A tryptophan on one helix of the target, a four-helix bundle copper-binding protein from Chitinophagaceae, was the most distinctive residue of the binding site. With a second tryptophan, a leucine and an isoleucine, it formed a hydrophobic patch bordered by polar and charged side chains. The binder was an 84-residue helical minibinder. All structures and binding outcomes reported here came from computational prediction, and none was measured experimentally.

Target sequence: MTALAPSAQACLEAWINCENLLAEISLRQPGYAHSLEKTLDDCALMCMETWQAIKSNDPNTRNMMLLCIGLCEECADACNRYNDPFFSQCARACRKCANRMADVSLQSVLLQ

Starting binder sequence: EESRGYRRLIDRIQRYLPKGTERQREIAAPIIERLFEVSGDYQDFLKVAAEVLEEFSDDEEAQEVAFKLIEIFFWYFLRRRRAR

A model of the two together, with the target as the first chain:
Amino acid sequence: MTALAPSAQACLEAWINCENLLAEISLRQPGYAHSLEKTLDDCALMCMETWQAIKSNDPNTRNMMLLCIGLCEECADACNRYNDPFFSQCARACRKCANRMADVSLQSVLLQ
Amino acid sequence: EESRGYRRLIDRIQRYLPKGTERQREIAAPIIERLFEVSGDYQDFLKVAAEVLEEFSDDEEAQEVAFKLIEIFFWYFLRRRRAR
Repeated sequence: MTALAPSAQACLEAWINCENLLAEISLRQPGYAHSLEKTLDDCALMCMETWQAIKSNDPNTRNMMLLCIGLCEECADACNRYNDPFFSQCARACRKCANRMADVSLQSVLLQ
Repeated sequence: EESRGYRRLIDRIQRYLPKGTERQREIAAPIIERLFEVSGDYQDFLKVAAEVLEEFSDDEEAQEVAFKLIEIFFWYFLRRRRAR
């Protein structure tokens, strides 16, 4: 695959974890972690779209990765405010995704 | 629509399997079965996908196979989600 394959895998993992945490929150009492739901949904959508861009070799991939970094870091910070293993797992997946994309983005700038 | 998406899912799996080693194919077969079993429900798929990735977290080769298969199934789900 390409140099972006690790970034695509990290996006997919973050996407999966955000969606699973959203589902877990919905099974808990109404209003539990309600303020986090929009952050998770936005992050999941951006990860999904960035993953698609990487896999299809979209010319906007770099710009989408930069936006995805920001949302993933925001999502990880928000998840870390809770003392819960599901939230921590999601935070780790999002942080890993942001780090992987940041590393590749620096390499792309240097090589271009 | 759905039959065309299902056919493309089968085609992508068939392109992947011959490229791997025998061990990779042995790892892939039970994962494909698990993912197919939940392929009709996005939330069930997400739960099984996370379980598969965690199950193989200590085996880099198996995790690579798992990611690749999960990606193939996600293309299938993306088409179905866009149809809503």

The starting design met the target with its third and fourth helices. From helix 3, Y42 and L46 lay against the stretch around target W15, I16, E19 and N20. From helix 4, F67, I70, E71, F74, W75 and L78 covered a surface running from target Q9 and L12 across W15 to M48, W51, Q52 and K55. Each variant was made from the best design so far, called the working design, and compared with it. All replacements were in the binder.

The first variant combined F67->L and E71->D, both in helix 4. F67 had rested against target Q9 and E13, while E71 had lain along target L12 and W51 and formed a salt bridge with K55. The variant ranked worse, and no reliable binding arrangement was predicted for it. Aspartate kept the charge but was one carbon shorter, and leucine offered less surface than a phenyl ring. Either loss of reach could have been responsible.

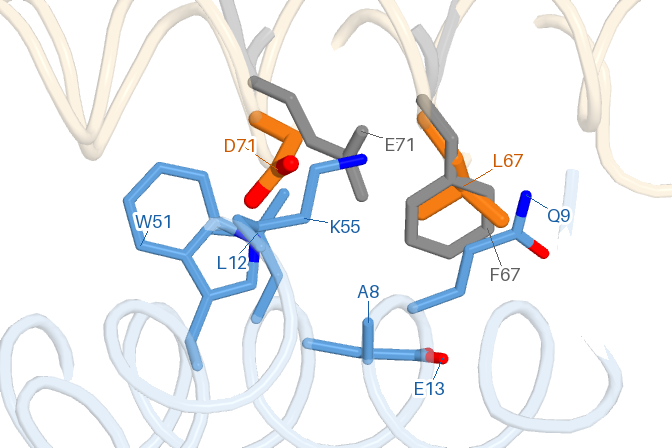
F67->L and E71->D laid onto the earlier design's pose near target Q9, L12, E13, W51 and K55, with old side chains in gray, new ones in orange and target residues in blue. Only one of the repeated predictions is pictured each time, with dashes for its possible hydrogen bonds; the description keeps to bonds found in a majority of the models.

E71->Y, made alone, put an aromatic ring in place of the glutamate that touched target L12, W51 and K55. Predicted affinity was lower, and the binder's placement became uncertain. Tyrosine could in principle have packed against the leucine and tryptophan, but it was bulkier and could not form the salt bridge. The result suggested that the position needed more than nonpolar surface.

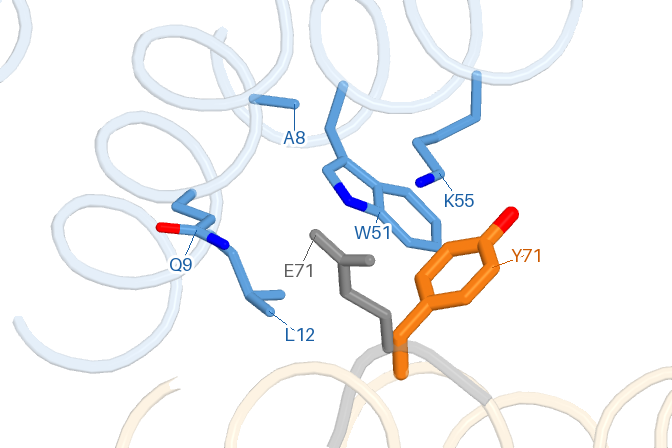
E71->Y laid onto the earlier design's pose, beside target L12, W51 and K55.

The next variant paired K47->R in helix 3 with E71->K. K47 had only grazed target N20, whereas E71 was the charge partner of target K55. Together the replacements were expected to hurt, and the model settled on no clear complex. A lysine at position 71 would have faced another lysine, making repulsion a plausible cause, although the arginine's share was not separated.

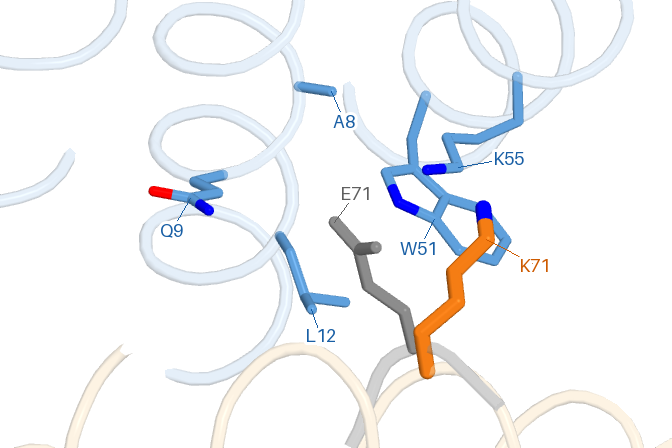
E71->K laid onto the earlier design's pose, with target L12, W51 and K55 nearby.

K47->S was then combined with F74->Y. In contrast to the peripheral K47, F74 sat in the middle of the hydrophobic patch, against target L12, W15, I16 and W51. This pair ranked worse and gave no dependable pose. The added hydroxyl may have been hard to accommodate among nonpolar side chains, but an effect of the serine could not be excluded.

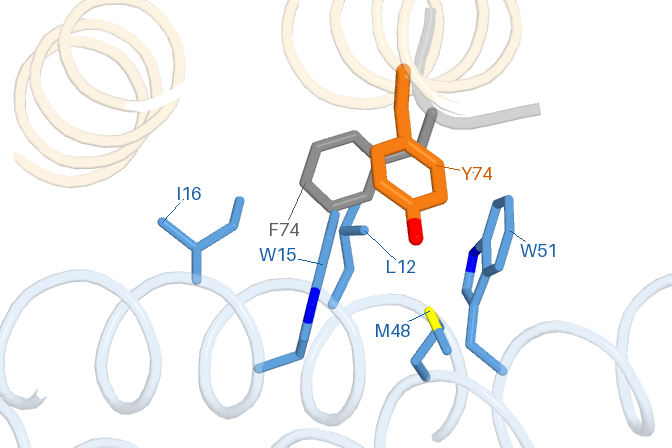
F74->Y among target L12, W15, I16, M48 and W51.

F74->M exchanged the same ring, with its contacts to target L12, W15, I16 and W51, for an unbranched, flexible side chain. Predicted affinity was far higher, and the variant became the working design. M74 packed against target L12 and W15 only. Elsewhere, binder L53 came to rest on target E13, while binder Y42 lost its hydrogen bond to W15 and I70 lost contact with L12. These contacts did not by themselves explain so large a gain. One inference, consistent with the tyrosine variant, was that a rigid ring crowded this spot and methionine let the helices settle more comfortably.

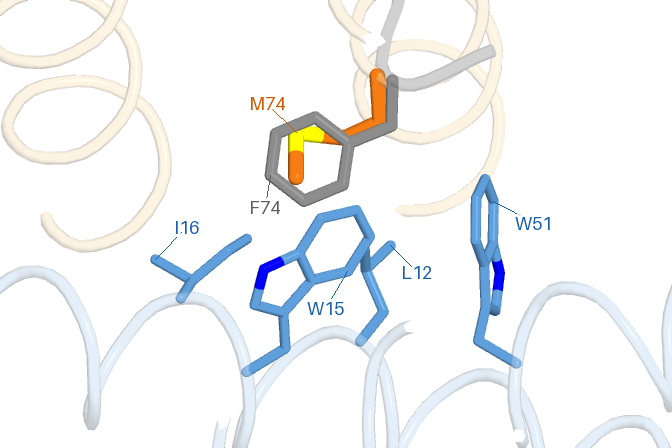
F74->M with target L12, W15, I16 and W51.

On this background, Q43->K and L46->N were introduced in helix 3. Q43 had brushed target E19, N20 and A23. L46 had packed against target I16 and E19, with a backbone hydrogen bond to N20. The variant ranked far worse, with no trustworthy placement on the target. Putting a small polar amide against the isoleucine seemed the likelier cause, though the two replacements were not tested separately.

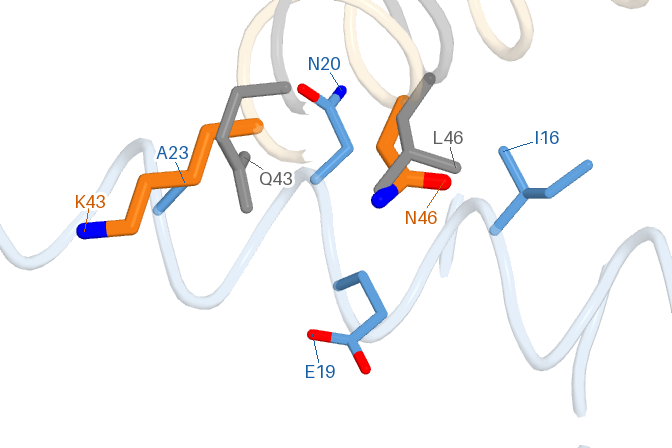
Q43->K and L46->N near target I16, E19, N20 and A23.

Another variant joined E64->N with F67->L at the early end of helix 4. In the working design, E64 hydrogen-bonded to target Q9, and F67 lay against Q9 and E13. A large drop in predicted affinity followed, and the binding mode was left unresolved. F67->L had now appeared in two unfavorable variants, which pointed to a need for the ring, but each time it had a companion. Here the loss of the carboxylate at position 64 may also have mattered.

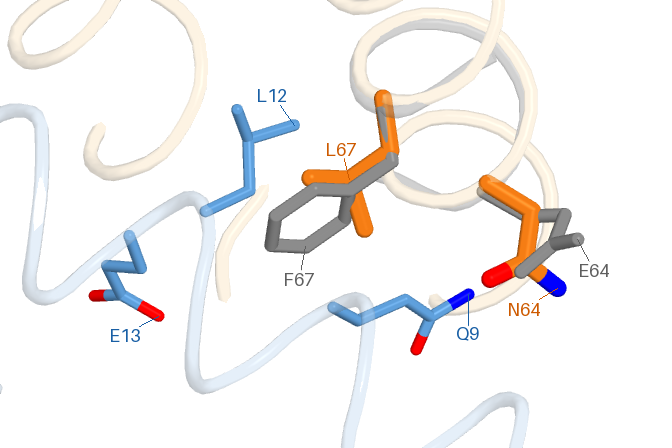
E64->N and F67->L beside target Q9, L12 and E13.

E64->D shortened the side chain that hydrogen-bonded to target Q9 while keeping its negative charge. This replacement was expected to help and was carried into the working design. D64 retained the hydrogen bond to Q9. With fewer rotatable bonds, aspartate may have made the same interaction at a smaller cost in flexibility, although the contacts showed no difference that established this.

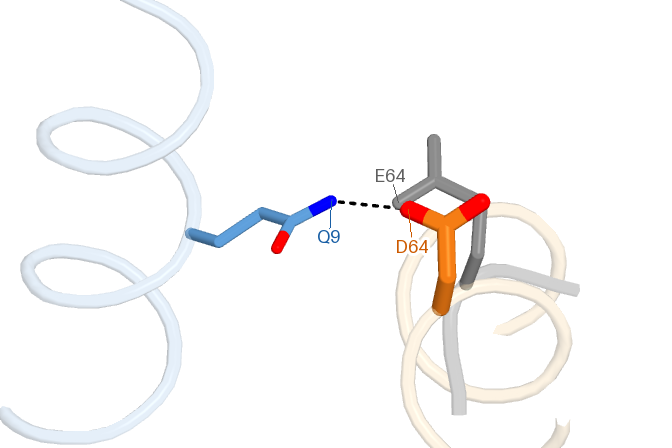
E64->D next to target Q9.

A50->Y in helix 3 was tested together with E71->T. The small A50 had been in light contact with target I16, N17, N20 and Q89, and E71 still spanned target L12, W51 and K55. The combination ranked far worse and could not be placed with confidence. Tyrosine may have been too large for the space around the alanine. Threonine, for its part, lacked both the length and the charge of glutamate, in keeping with the earlier results at position 71.

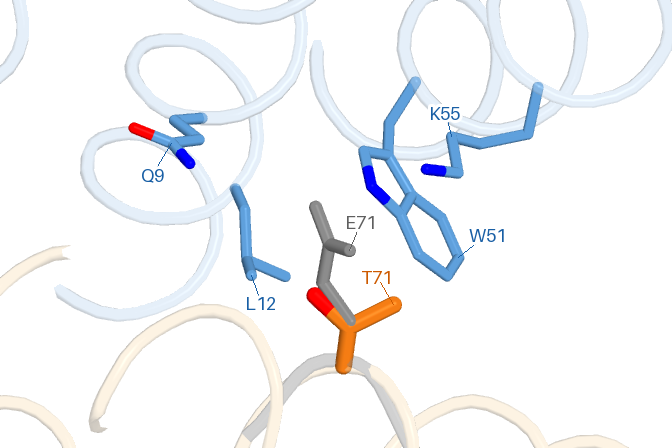
E71->T laid onto the earlier design's pose, near target Q9, L12, W51 and K55.

L46->F and K47->W placed two aromatic side chains on helix 3. L46 had covered target I16 and E19, and both old residues had made backbone hydrogen bonds to target N20. Predicted affinity fell sharply. Those hydrogen bonds survived, F46 reached target W15 as well as I16 and E19, and W47 packed against target N20 and F86. However, binder Y42 lost its packing and the hydrogen bond it had by then formed with target E19, and binder L53 left target E13. The added bulk appeared to have shifted helix 3, gaining local contact at the expense of contacts on either side.

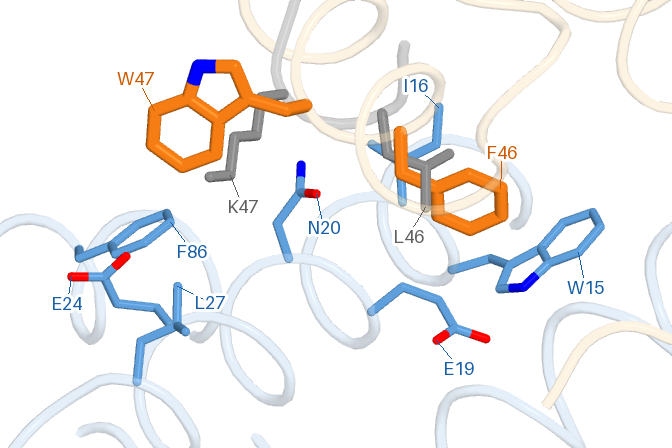
L46->F and K47->W with target W15, I16, E19, N20 and F86.

Y42->F and L46->E altered the same helix. Y42 had both packed against and hydrogen-bonded to target E19, and L46 had lain on I16 and E19. The pair was expected to hurt considerably, and no convincing complex emerged. Phenylalanine lacked the hydroxyl for a side-chain hydrogen bond, while glutamate would have brought a negative charge up to target E19 and the nonpolar I16. Either could have accounted for the decline.

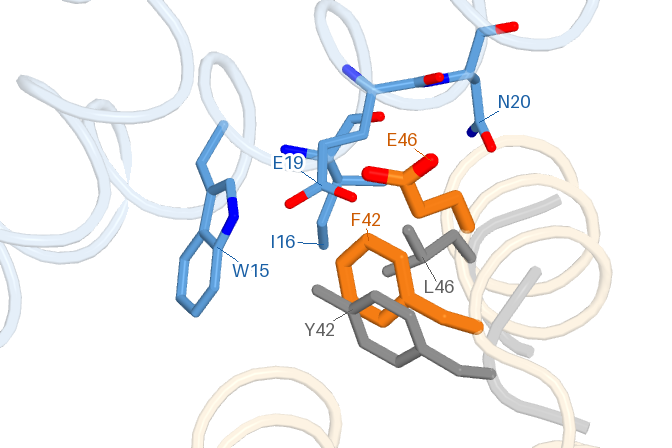
Y42->F and L46->E laid onto the earlier design's pose, near target W15, I16, E19 and N20.

E60->D and K68->D changed two helix 4 residues that had no persistent target contact in the working design, although K68 had been close to the like-charged target K55 in the starting design. The variant ranked better, and both replacements were kept. Neither aspartate made a lasting contact, so direct interactions did not explain the gain. A more negative surface in the neighborhood of target K55 was a possible reason, but neither replacement could be credited individually.

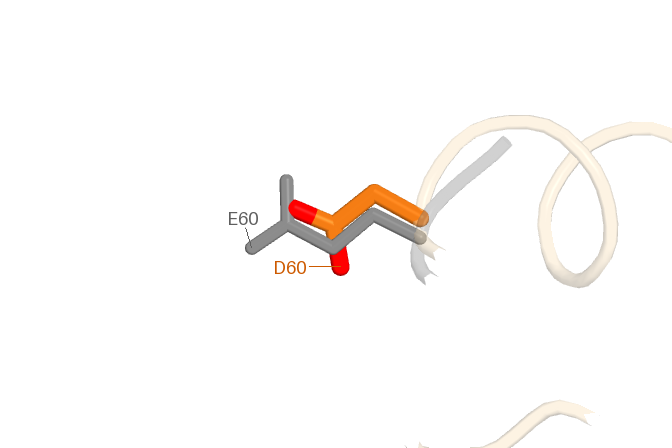
E60->D, with no target residue close enough to be drawn.

R7->E in helix 1 was combined with R81->K near the end of helix 4. R7 had no regular contact with the target, and R81 only skimmed target E19. Predicted affinity was higher, so this variant became the working design. Neither new residue engaged the target steadily, and a salt bridge between binder E54 and target R92 disappeared. The contacts therefore offered no explanation, and any effect through overall charge or the binder's own fold remained conjecture.

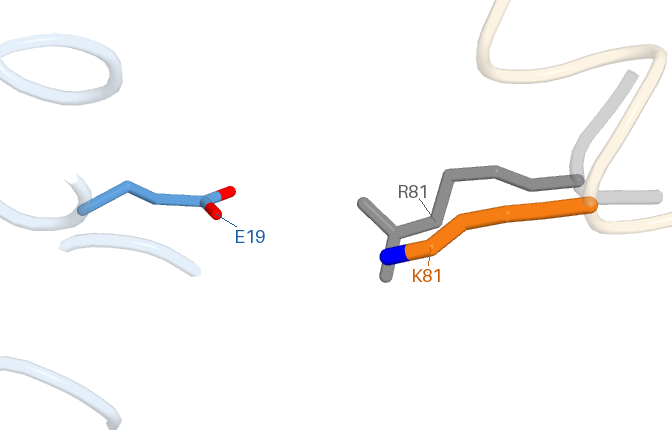
R81->K near target E19.

Q43->H and F67->M were then made together. Q43 remained at the fringe of target E19, N20 and A23, while F67 now packed against target L12 in addition to Q9 and E13. The variant ranked far worse, and its position on the target was poorly defined. Loss of the well-seated ring was the more obvious suspect, but this pair alone could not show it.

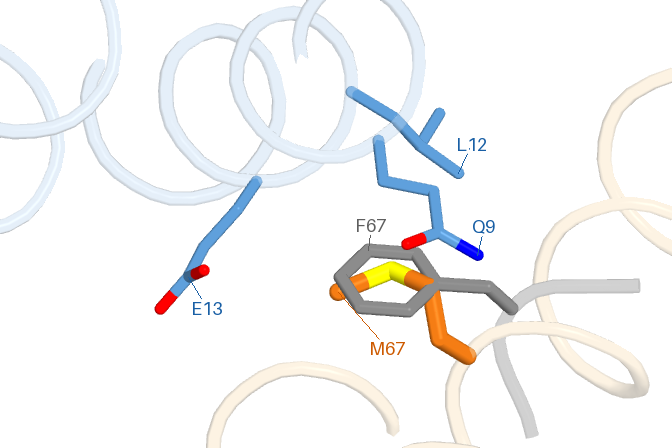
F67->M beside target Q9, L12 and E13.

F67->M was also made by itself, removing the ring from target Q9, L12 and E13 with Q43 left in place. Predicted affinity was again far lower, with no reliable pose. This replacement was thus sufficient for a large loss. Together with the leucine variants, it suggested that this shallow, partly polar surface needed a broad, flat side chain. The phenylalanine-to-methionine exchange that suited position 74 did not transfer to position 67.

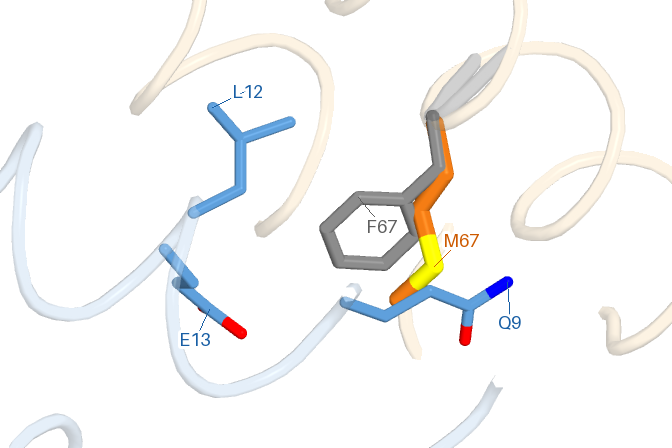
F67->M laid onto the earlier design's pose, with target Q9, L12 and E13.

L78->Q put a polar amide in place of a helix 4 leucine that packed against target W15, W51 and Q52. It was expected to hurt greatly and was not retained. Q78 touched only W15, and the neighboring binder W75 lost its packing against target Q52 and K55. Leucine had probably filled the nonpolar space between the two target tryptophans and thereby helped hold this end of the helix against the target.

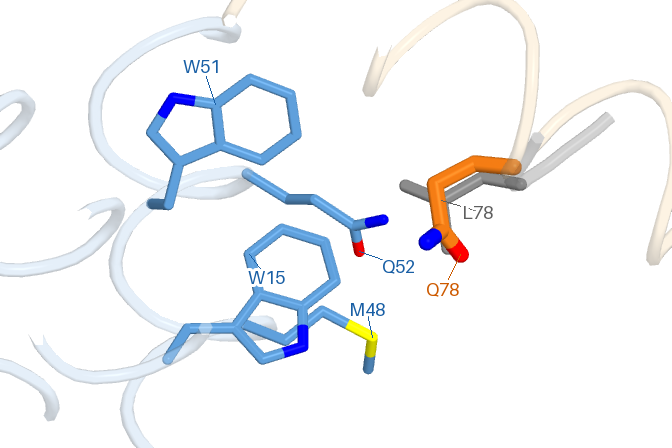
L78->Q among target W15, M48, W51 and Q52.

The best design overall carried R7->E, E60->D, E64->D, K68->D, F74->M and R81->K. It ranked far better than the starting design, and its interface was predicted with confidence.

Final binder sequence: EESRGYERLIDRIQRYLPKGTERQREIAAPIIERLFEVSGDYQDFLKVAAEVLEEFSDDDEAQDVAFDLIEIFMWYFLRRKRAR

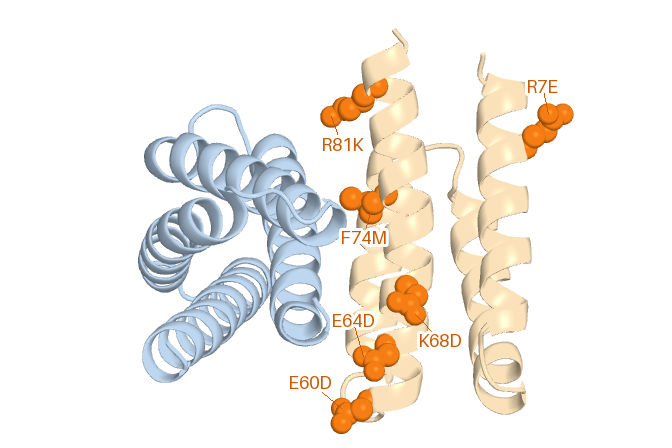
The whole final complex, with the target in pale blue, the binder in pale orange and side chains that differ from the start as orange spheres.

Taken together, the predictions favored a binder that covered the target's hydrophobic patch with closely fitted nonpolar side chains: a flexible methionine at position 74 against L12 and W15, leucine at 78 against W15 and W51, and phenylalanine at 67 across Q9, L12 and E13. At the rim they favored glutamate at 71, long enough to lie along target W51 and pair with K55, and aspartate at 64 for the hydrogen bond to Q9. Binder W75 on target W51, Q52 and K55, and binder L53 on target E13, also carried the interface but were never varied. On helix 3, Y42 at target E19 and L46 at target I16 were preferred, on the evidence of paired replacements only.

The predictions argued against an aromatic ring at 74, loss of the ring at 67, a polar side chain at 78 and each alternative tried at 71. Less directly, they disfavored polar residues at 46 and extra bulk at 46, 47 or 50. They also leaned toward less positive charge outside the contact surface, for reasons the contacts did not reveal.